# Mutations in a minibinder against a Pseudomonas OmpR/PhoB-type domain

The starting design is a 93-residue minibinder that pairs its first strand with a strand of the target, an OmpR/PhoB-type domain-containing protein from an unclassified Pseudomonas. All structures and changes in binding described here are predicted, not measured.

Target sequence: MKLTAIESLLVKALTLSSARICSKQEIILGIGKDPQTYSGLEMSLSRLQNKFRNVFDERLFRSVRNRGYCLVQDVKISHQHN

Starting design: SSAAEAAELALASILGAEAAERGEPPEVPGESLEYAITARRLRAILRRALREEPRSRIARRALRRLERFERRFRRRGVRPEEYPLPIYISYAQ

Predicted structure:
């Protein structure tokens, strides 16, 4: 499974957040965009969710009404060691 | 193909688990997302792929490799759902 650049930034924002629930504004800031002007977060999150569901038949994250989004899987970021 | 992709995920997962047992870092391309699943879940993914592509040699080989890997835990009384396996998700093109 391969992620787009935006999808990868979304996962990193959700994974690296110190808060359990990551607000829409925090996610937009985390992907390097301006919360005042950026649109399309919900569409991008839906695409990411569908990609994950197509492979693993599970949700990666869920929305929390009036709060934001939280991961529902145990995910971390790995790096190649050189 | 779908079966080839499932097989590649499974083989990389097994190799990553084996590297961890040796105290070695996994060989992954650059930065990737790591997701932990159970061996039972990984087997289900491979079996789904084989239902769609029954002639896939690479997916059959991956399933046999997973079963061989799981036999080590069965001899020790550890159930496959108790052993997490890493999945590596790379940046897409």
């Amino acid at each position: 499974m391969k992620l787009t650049a935006i999808e990868s930034l979304l996962v990193k924002a959700l994974t690296l957040s110190s808060a359990r629930i990551c607000s829409k504004q925090e996610i937009i800031l985390g992907i390097g965009k301006d919360p005042q002007t950026y649109s399309g977060l919900e569409m991008s999150l839906s695409r990411l969710q569908n990609k994950f569901r197509n492979v693993f038949d599970e949700r990666l994250f869920r929305s929390v009404r009036n709060r934001g989004y939280c991961l529902v899987q145990d995910v971390k970021i790995s790096h190649q060691h050189n | 193909s779908s079966a080839a992709e499932a097989a590649e995920l499974a083989l990389a997962s097994i190799l990553g688990a084996e590297a961890a047992e040796r105290g070695e870092p996994p060989e992954v391309p650059g930065e990737s997302l790591e997701y932990a699943i159970t061996a039972r879940r990984l087997r289900a993914i491979l079996r789904r792929a084989l239902r769609e592509e029954p002639r896939s040699r690479i997916a059959r080989r991956a399933l046999r490799r997973l079963e061989r890997f799981e036999r080590r835990f069965r001899r020790r009384g550890v159930r496959p759902e108790e052993y997490p396996l890493p999945i590596y998700i790379s940046y897409a093109q």

Binder Ser32 and Glu34 form backbone hydrogen bonds with target Ser78 and Lys76. The binder's second helix lies against target Asn54 to Glu58, and its second strand runs beside the target's N-terminus.

## 1. Leu33 to Arg

Binder Leu33, in the first strand, rests against target Val11 and Val75. Introduced into the starting design, arginine produces a loss in predicted binding. The mutant cannot be placed reliably, but a charge probably suits these nonpolar valines poorly.

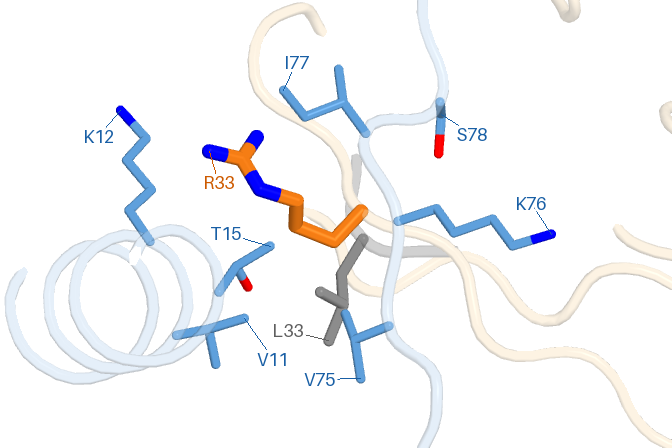
Leu33 to Arg, with the old side chain in gray, the new one in orange, and target residues including Val11 and Val75 in blue. Throughout, dashed lines are the polar contacts of just the one model drawn; the text counts only contacts that most of the models share.

## 2. Arg41 to Phe

Binder Arg41, in the second helix, forms a salt bridge with target Glu58 and a hydrogen bond to the Phe56 backbone. In predicted binding, the phenylalanine mutant underperforms the starting design. Its position is uncertain, though a phenyl ring can supply neither polar interaction, which may explain the loss.

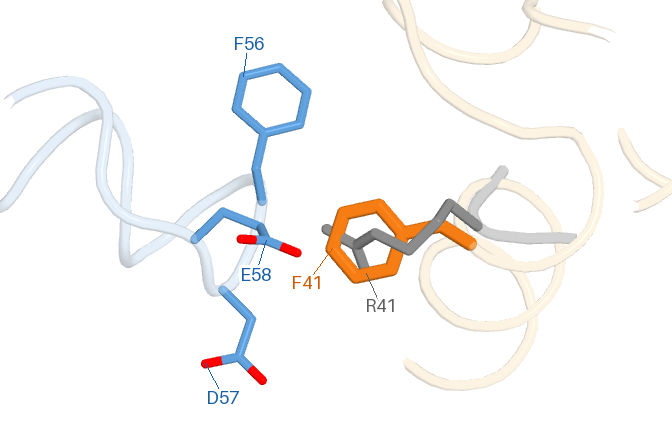
Arg41 to Phe beside target Phe56, Asp57 and Glu58.

## 3. Ile89 to Val

Binder Ile89, in the second strand, touches target Met1 and Leu3. Shortening it to valine is a loss for modelled binding. No dependable arrangement emerges, but the longer side chain may be needed to reach these hydrophobic partners.

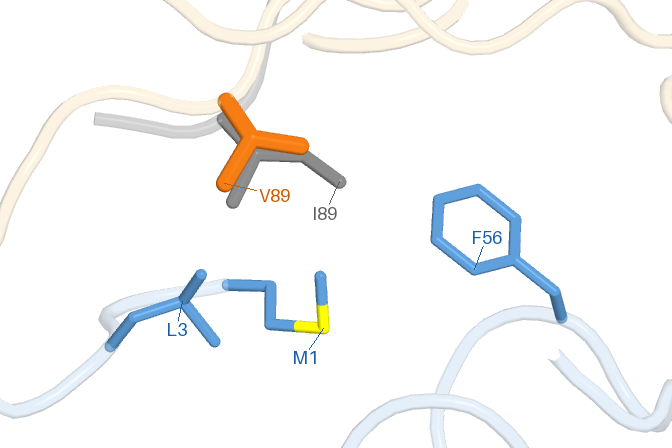
Ile89 to Val near target Met1, Leu3 and Phe56.

## 4. Val28 to Ile

Binder Val28, in a loop, hydrogen-bonds through its backbone to target Gln80. With isoleucine, predicted affinity holds steady. Packing against target Ser78, His79 and Gln80 replaces the bond, apparently an even trade, and the starting design is retained.

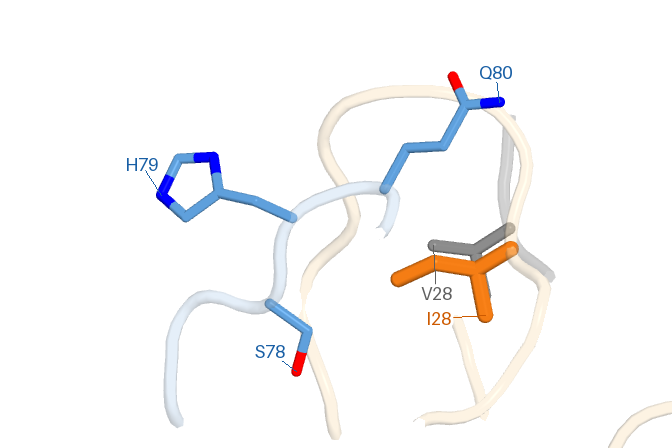
Val28 to Ile with target Ser78, His79 and Gln80.

## 5. Ala44 to Arg

Binder Ala44, in the second helix, has no consistent contact with the target. The prediction for arginine is a large improvement, making this mutant the best design so far.

Arg44 forms a salt bridge with target Glu58, probably reinforcing binder Arg41 at a charge that alanine cannot reach. Elsewhere, binder Ala36 gains a backbone hydrogen bond with target Asp74 and binder Ala92 meets target Thr4, while binder Glu34 loses its bond to target Ser78.

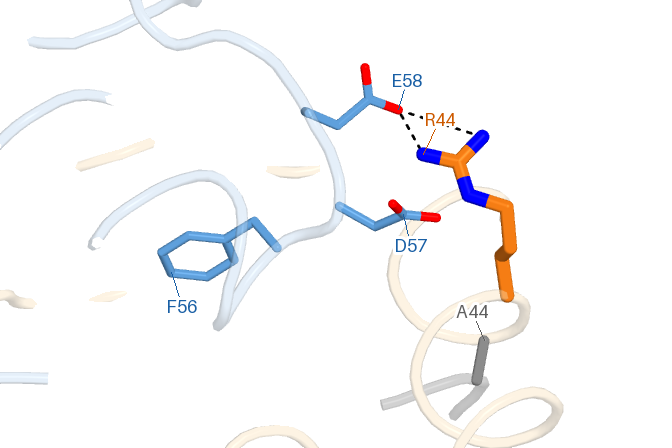
Ala44 to Arg beside target Phe56, Asp57 and Glu58.

## 6. Tyr35 to Phe

Binder Tyr35, in the first strand, now sits among target Phe52, Phe56, Gln73 and Val75 and hydrogen-bonds to Gln73. Introduced into the best design so far, phenylalanine produces a loss in computed binding. The ring keeps its hydrophobic partners but loses Gln73, suggesting that the hydroxyl matters.

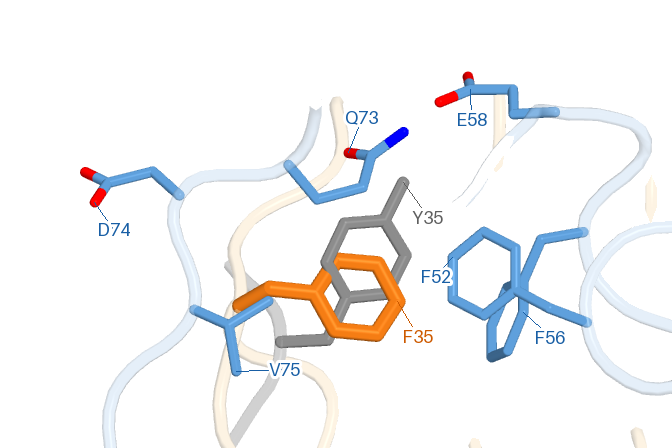
Tyr35 to Phe among target Phe52, Phe56, Gln73 and Val75.

## 7. Leu33 to Asp

Binder Leu33 still contacts target Val11 and Val75. The aspartate mutant's predicted binding falls far below that of the best design so far. Its contacts cannot be assigned with confidence, but burying a short, charged side chain against valines is likely to be costly.

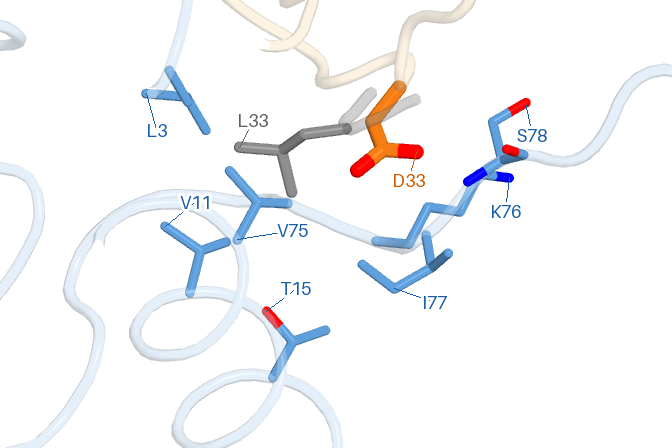
Leu33 to Asp, laid onto the earlier design's pose, near target Val11 and Val75.

## 8. Ala36 to Asn

Binder Ala36, just beyond the first strand, touches target Asp74 and pairs with its backbone. Asparagine is a gain for predicted binding and is carried forward.

Asn36 makes the same contacts, so they do not explain the gain. The binder's first helix may contribute, since its Glu5 now engages target Met1 and its Ala6 meets target Val55, although binder Ile37 leaves target Phe56.

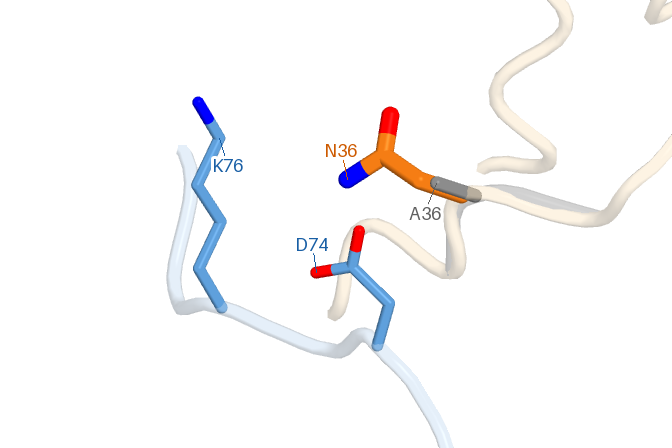
Ala36 to Asn with target Asp74 and Lys76.

## 9. Glu34 to Leu

Binder Glu34 lies against target Lys76, sharing backbone hydrogen bonding and a salt bridge. With leucine, expected affinity goes down. Leu34 keeps the backbone pairing and touches target Ser78, so the missing charge pair is a likely cause.

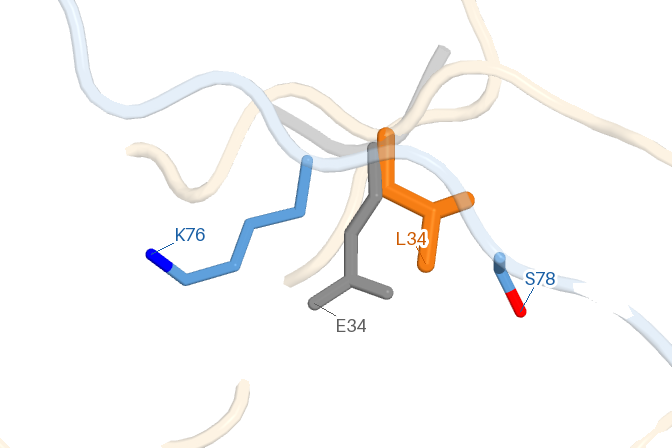
Glu34 to Leu beside target Lys76 and Ser78.

## 10. Ala92 to Met

Binder Ala92, near the C-terminus, shares a backbone hydrogen bond with target Leu3. The computed result for methionine is a neutral change, and alanine stays. Met92 keeps the bond and adds packing against target Lys2, Leu3 and Thr4, perhaps too exposed to help.

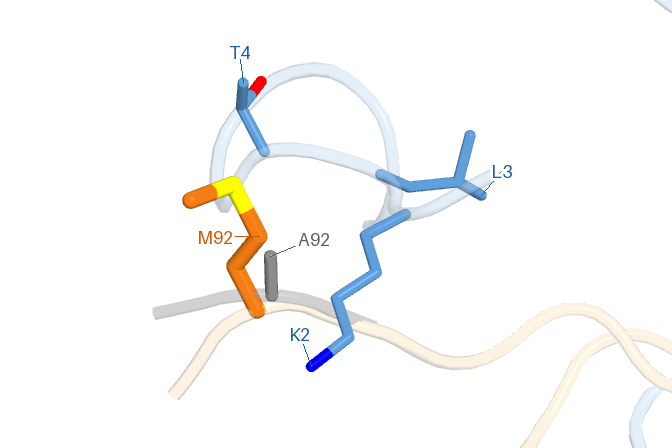
Ala92 to Met along target Lys2, Leu3 and Thr4.

## 11. Glu34 to Tyr

Binder Glu34 pairs with target Lys76 through both backbone and charge. Placed in the best design so far, tyrosine produces a large loss in predicted binding. The ring touches target Lys76 and Ser78 but cannot replace the salt bridge. Neighbouring binder Tyr35 also loses contact with target Phe56, which may deepen the loss.

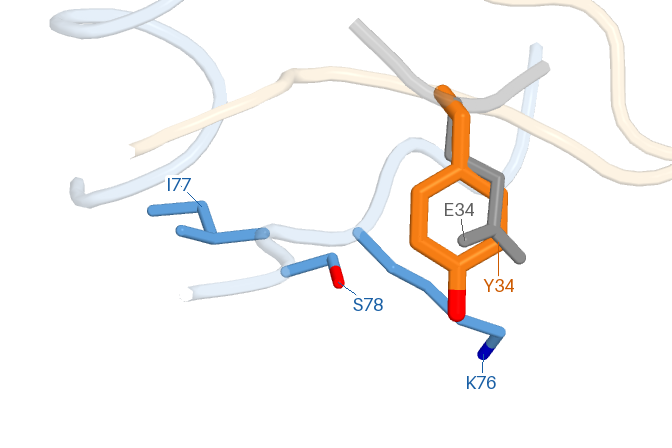
Glu34 to Tyr beside target Lys76, Ile77 and Ser78.

## 12. Tyr91 to Leu

Binder Tyr91, in the C-terminal loop, contacts target Leu3, Ser8 and Lys12. The leucine mutant outperforms the best design so far in modelled binding and takes its place.

Leu91 retains the Ser8 and Lys12 contacts, while the backbone of binder Ala92 switches its hydrogen bond from target Leu3 to Ser8. The smaller side chain may let the loop settle better against the target helix.

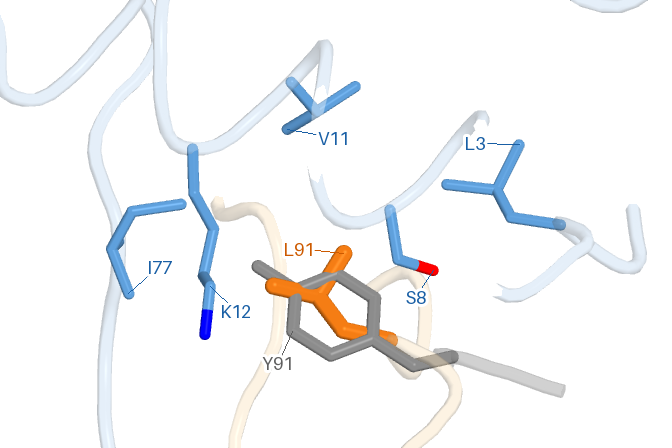
Tyr91 to Leu near target Leu3, Ser8 and Lys12.

## 13. Tyr35 to Asn

Binder Tyr35 contacts target Phe52, Phe56 and Val75 and bonds to Gln73. Asparagine is a large loss for predicted binding. Of those partners only Val75 remains, suggesting that a small polar group cannot fill the space beside the two target rings.

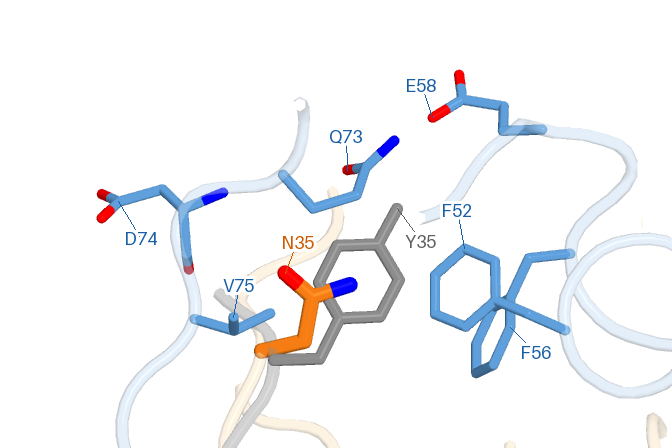
Tyr35 to Asn among target Phe52, Phe56, Gln73 and Val75.

## 14. Tyr35 to Phe

Binder Tyr35, with the same partners, is again changed to phenylalanine, now alongside Asn36 and Leu91. Under this mutation, computed affinity goes down. All the packing survives and only the hydrogen bond to target Gln73 disappears, pointing more directly to the hydroxyl.

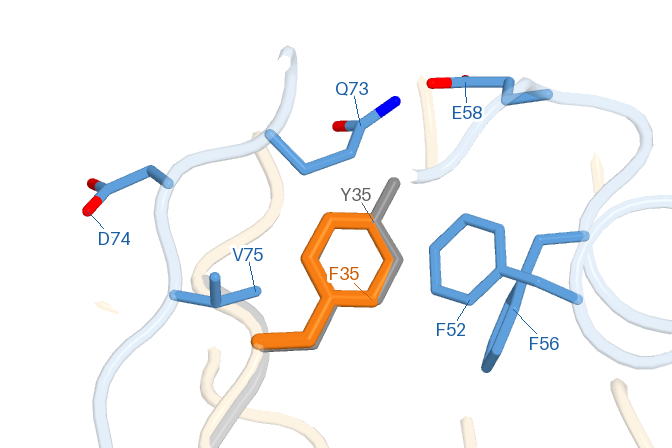
Tyr35 to Phe with target Phe52, Phe56, Gln73 and Val75.

## 15. Gly30 to Pro

Binder Gly30, in the loop before the first strand, bonds to the backbone of target Gln80. The prediction for proline is a neutral change, so glycine stays. The bond persists, suggesting that the loop tolerates a more rigid residue.

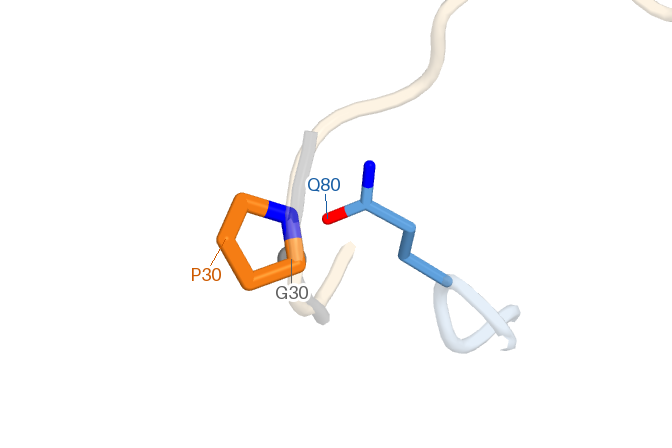
Gly30 to Pro beside target Gln80.

## 16. Glu5 to Asp

Binder Glu5, in the first helix, touches target Met1 and hydrogen-bonds to its backbone. Aspartate produces no net change in predicted binding and is not kept. The shorter side chain only grazes Met1, implying that this contact contributes little.

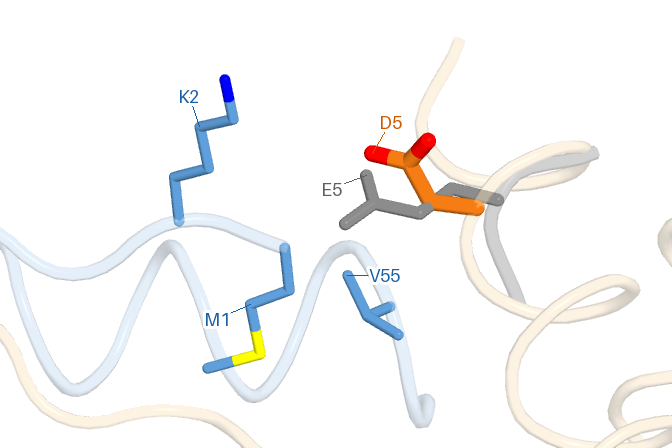
Glu5 to Asp near target Met1, Lys2 and Val55.

## 17. Ser32 to Asn

Binder Ser32, in the first strand, pairs with the backbone of target Ser78. The asparagine mutant's modelled binding parallels that of the best design so far, and serine stays. The pairing survives, probably because it depends little on the side chain.

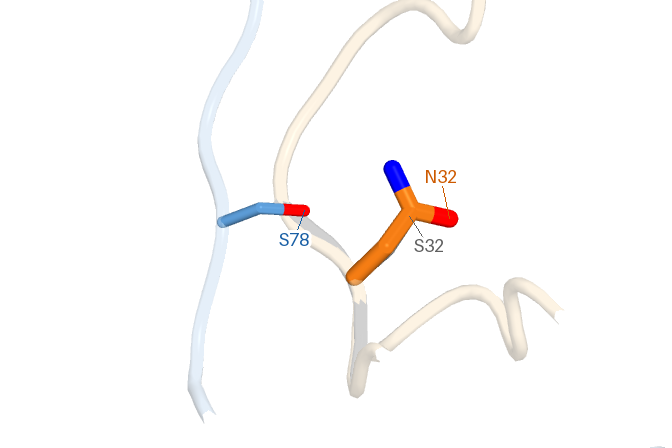
Ser32 to Asn opposite target Ser78.

## 18. Tyr88 to Phe

Binder Tyr88, in the second strand, makes only marginal contact with target Ser78. Phenylalanine is predicted to be binding-neutral and is not adopted. Its contact is equally slight, so this hydroxyl appears dispensable.

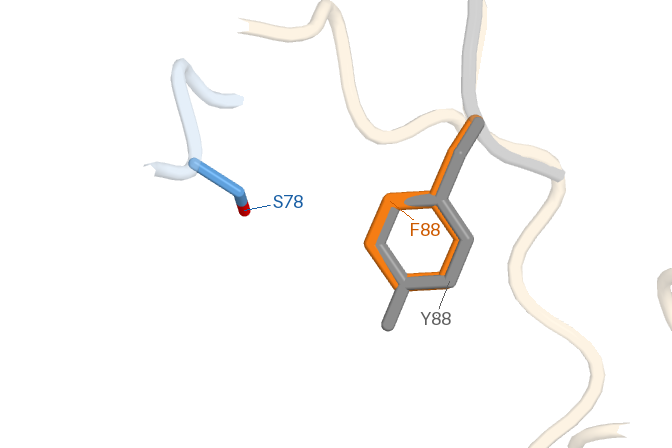
Tyr88 to Phe near target Ser78.

## The final design and what the target favors

The best design overall combines Ala44 to Arg, Ala36 to Asn and Tyr91 to Leu. Its predicted binding is far better than that of the start, and its interface is modelled with confidence.

Final design: SSAAEAAELALASILGAEAAERGEPPEVPGESLEYNITARRLRRILRRALREEPRSRIARRALRRLERFERRFRRRGVRPEEYPLPIYISLAQ

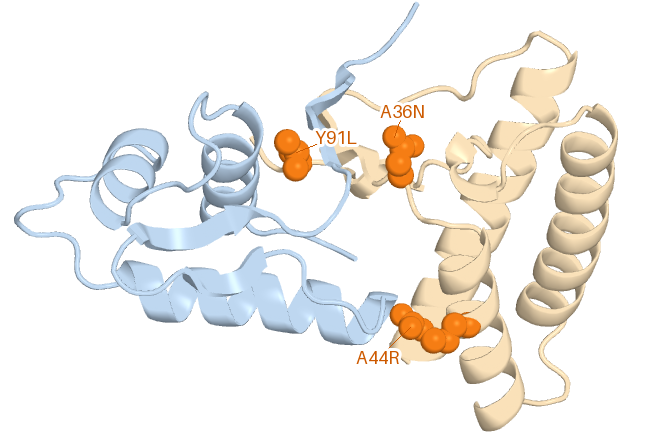
The final complex, with the target in pale blue, the binder in pale orange and the side chains that differ from the start as orange spheres.

The predictions favor a binder that pairs its backbone with target Asp74 to Gln80. Along that stretch, they favor hydrophobic Leu33 against target Val11 and Val75, acidic Glu34 opposite target Lys76, and Tyr35, whose ring meets target Phe52 and Phe56 while its hydroxyl reaches Gln73. Asparagine is preferred to alanine at binder position 36, for unclear reasons.

Elsewhere, they favor arginines at binder positions 41 and 44 facing target Glu58, isoleucine at 89 against target Met1, Leu3 and Phe56, and leucine at 91 beside target Ser8 and Lys12. Binder positions 5, 28, 30, 32, 88 and 92 tolerate the substitutions tried. The predictions argue against placing a charge at 33, replacing the charge at 34 or 41 with a hydrophobic or aromatic group, removing the ring or hydroxyl at 35, and shortening the side chain at 89.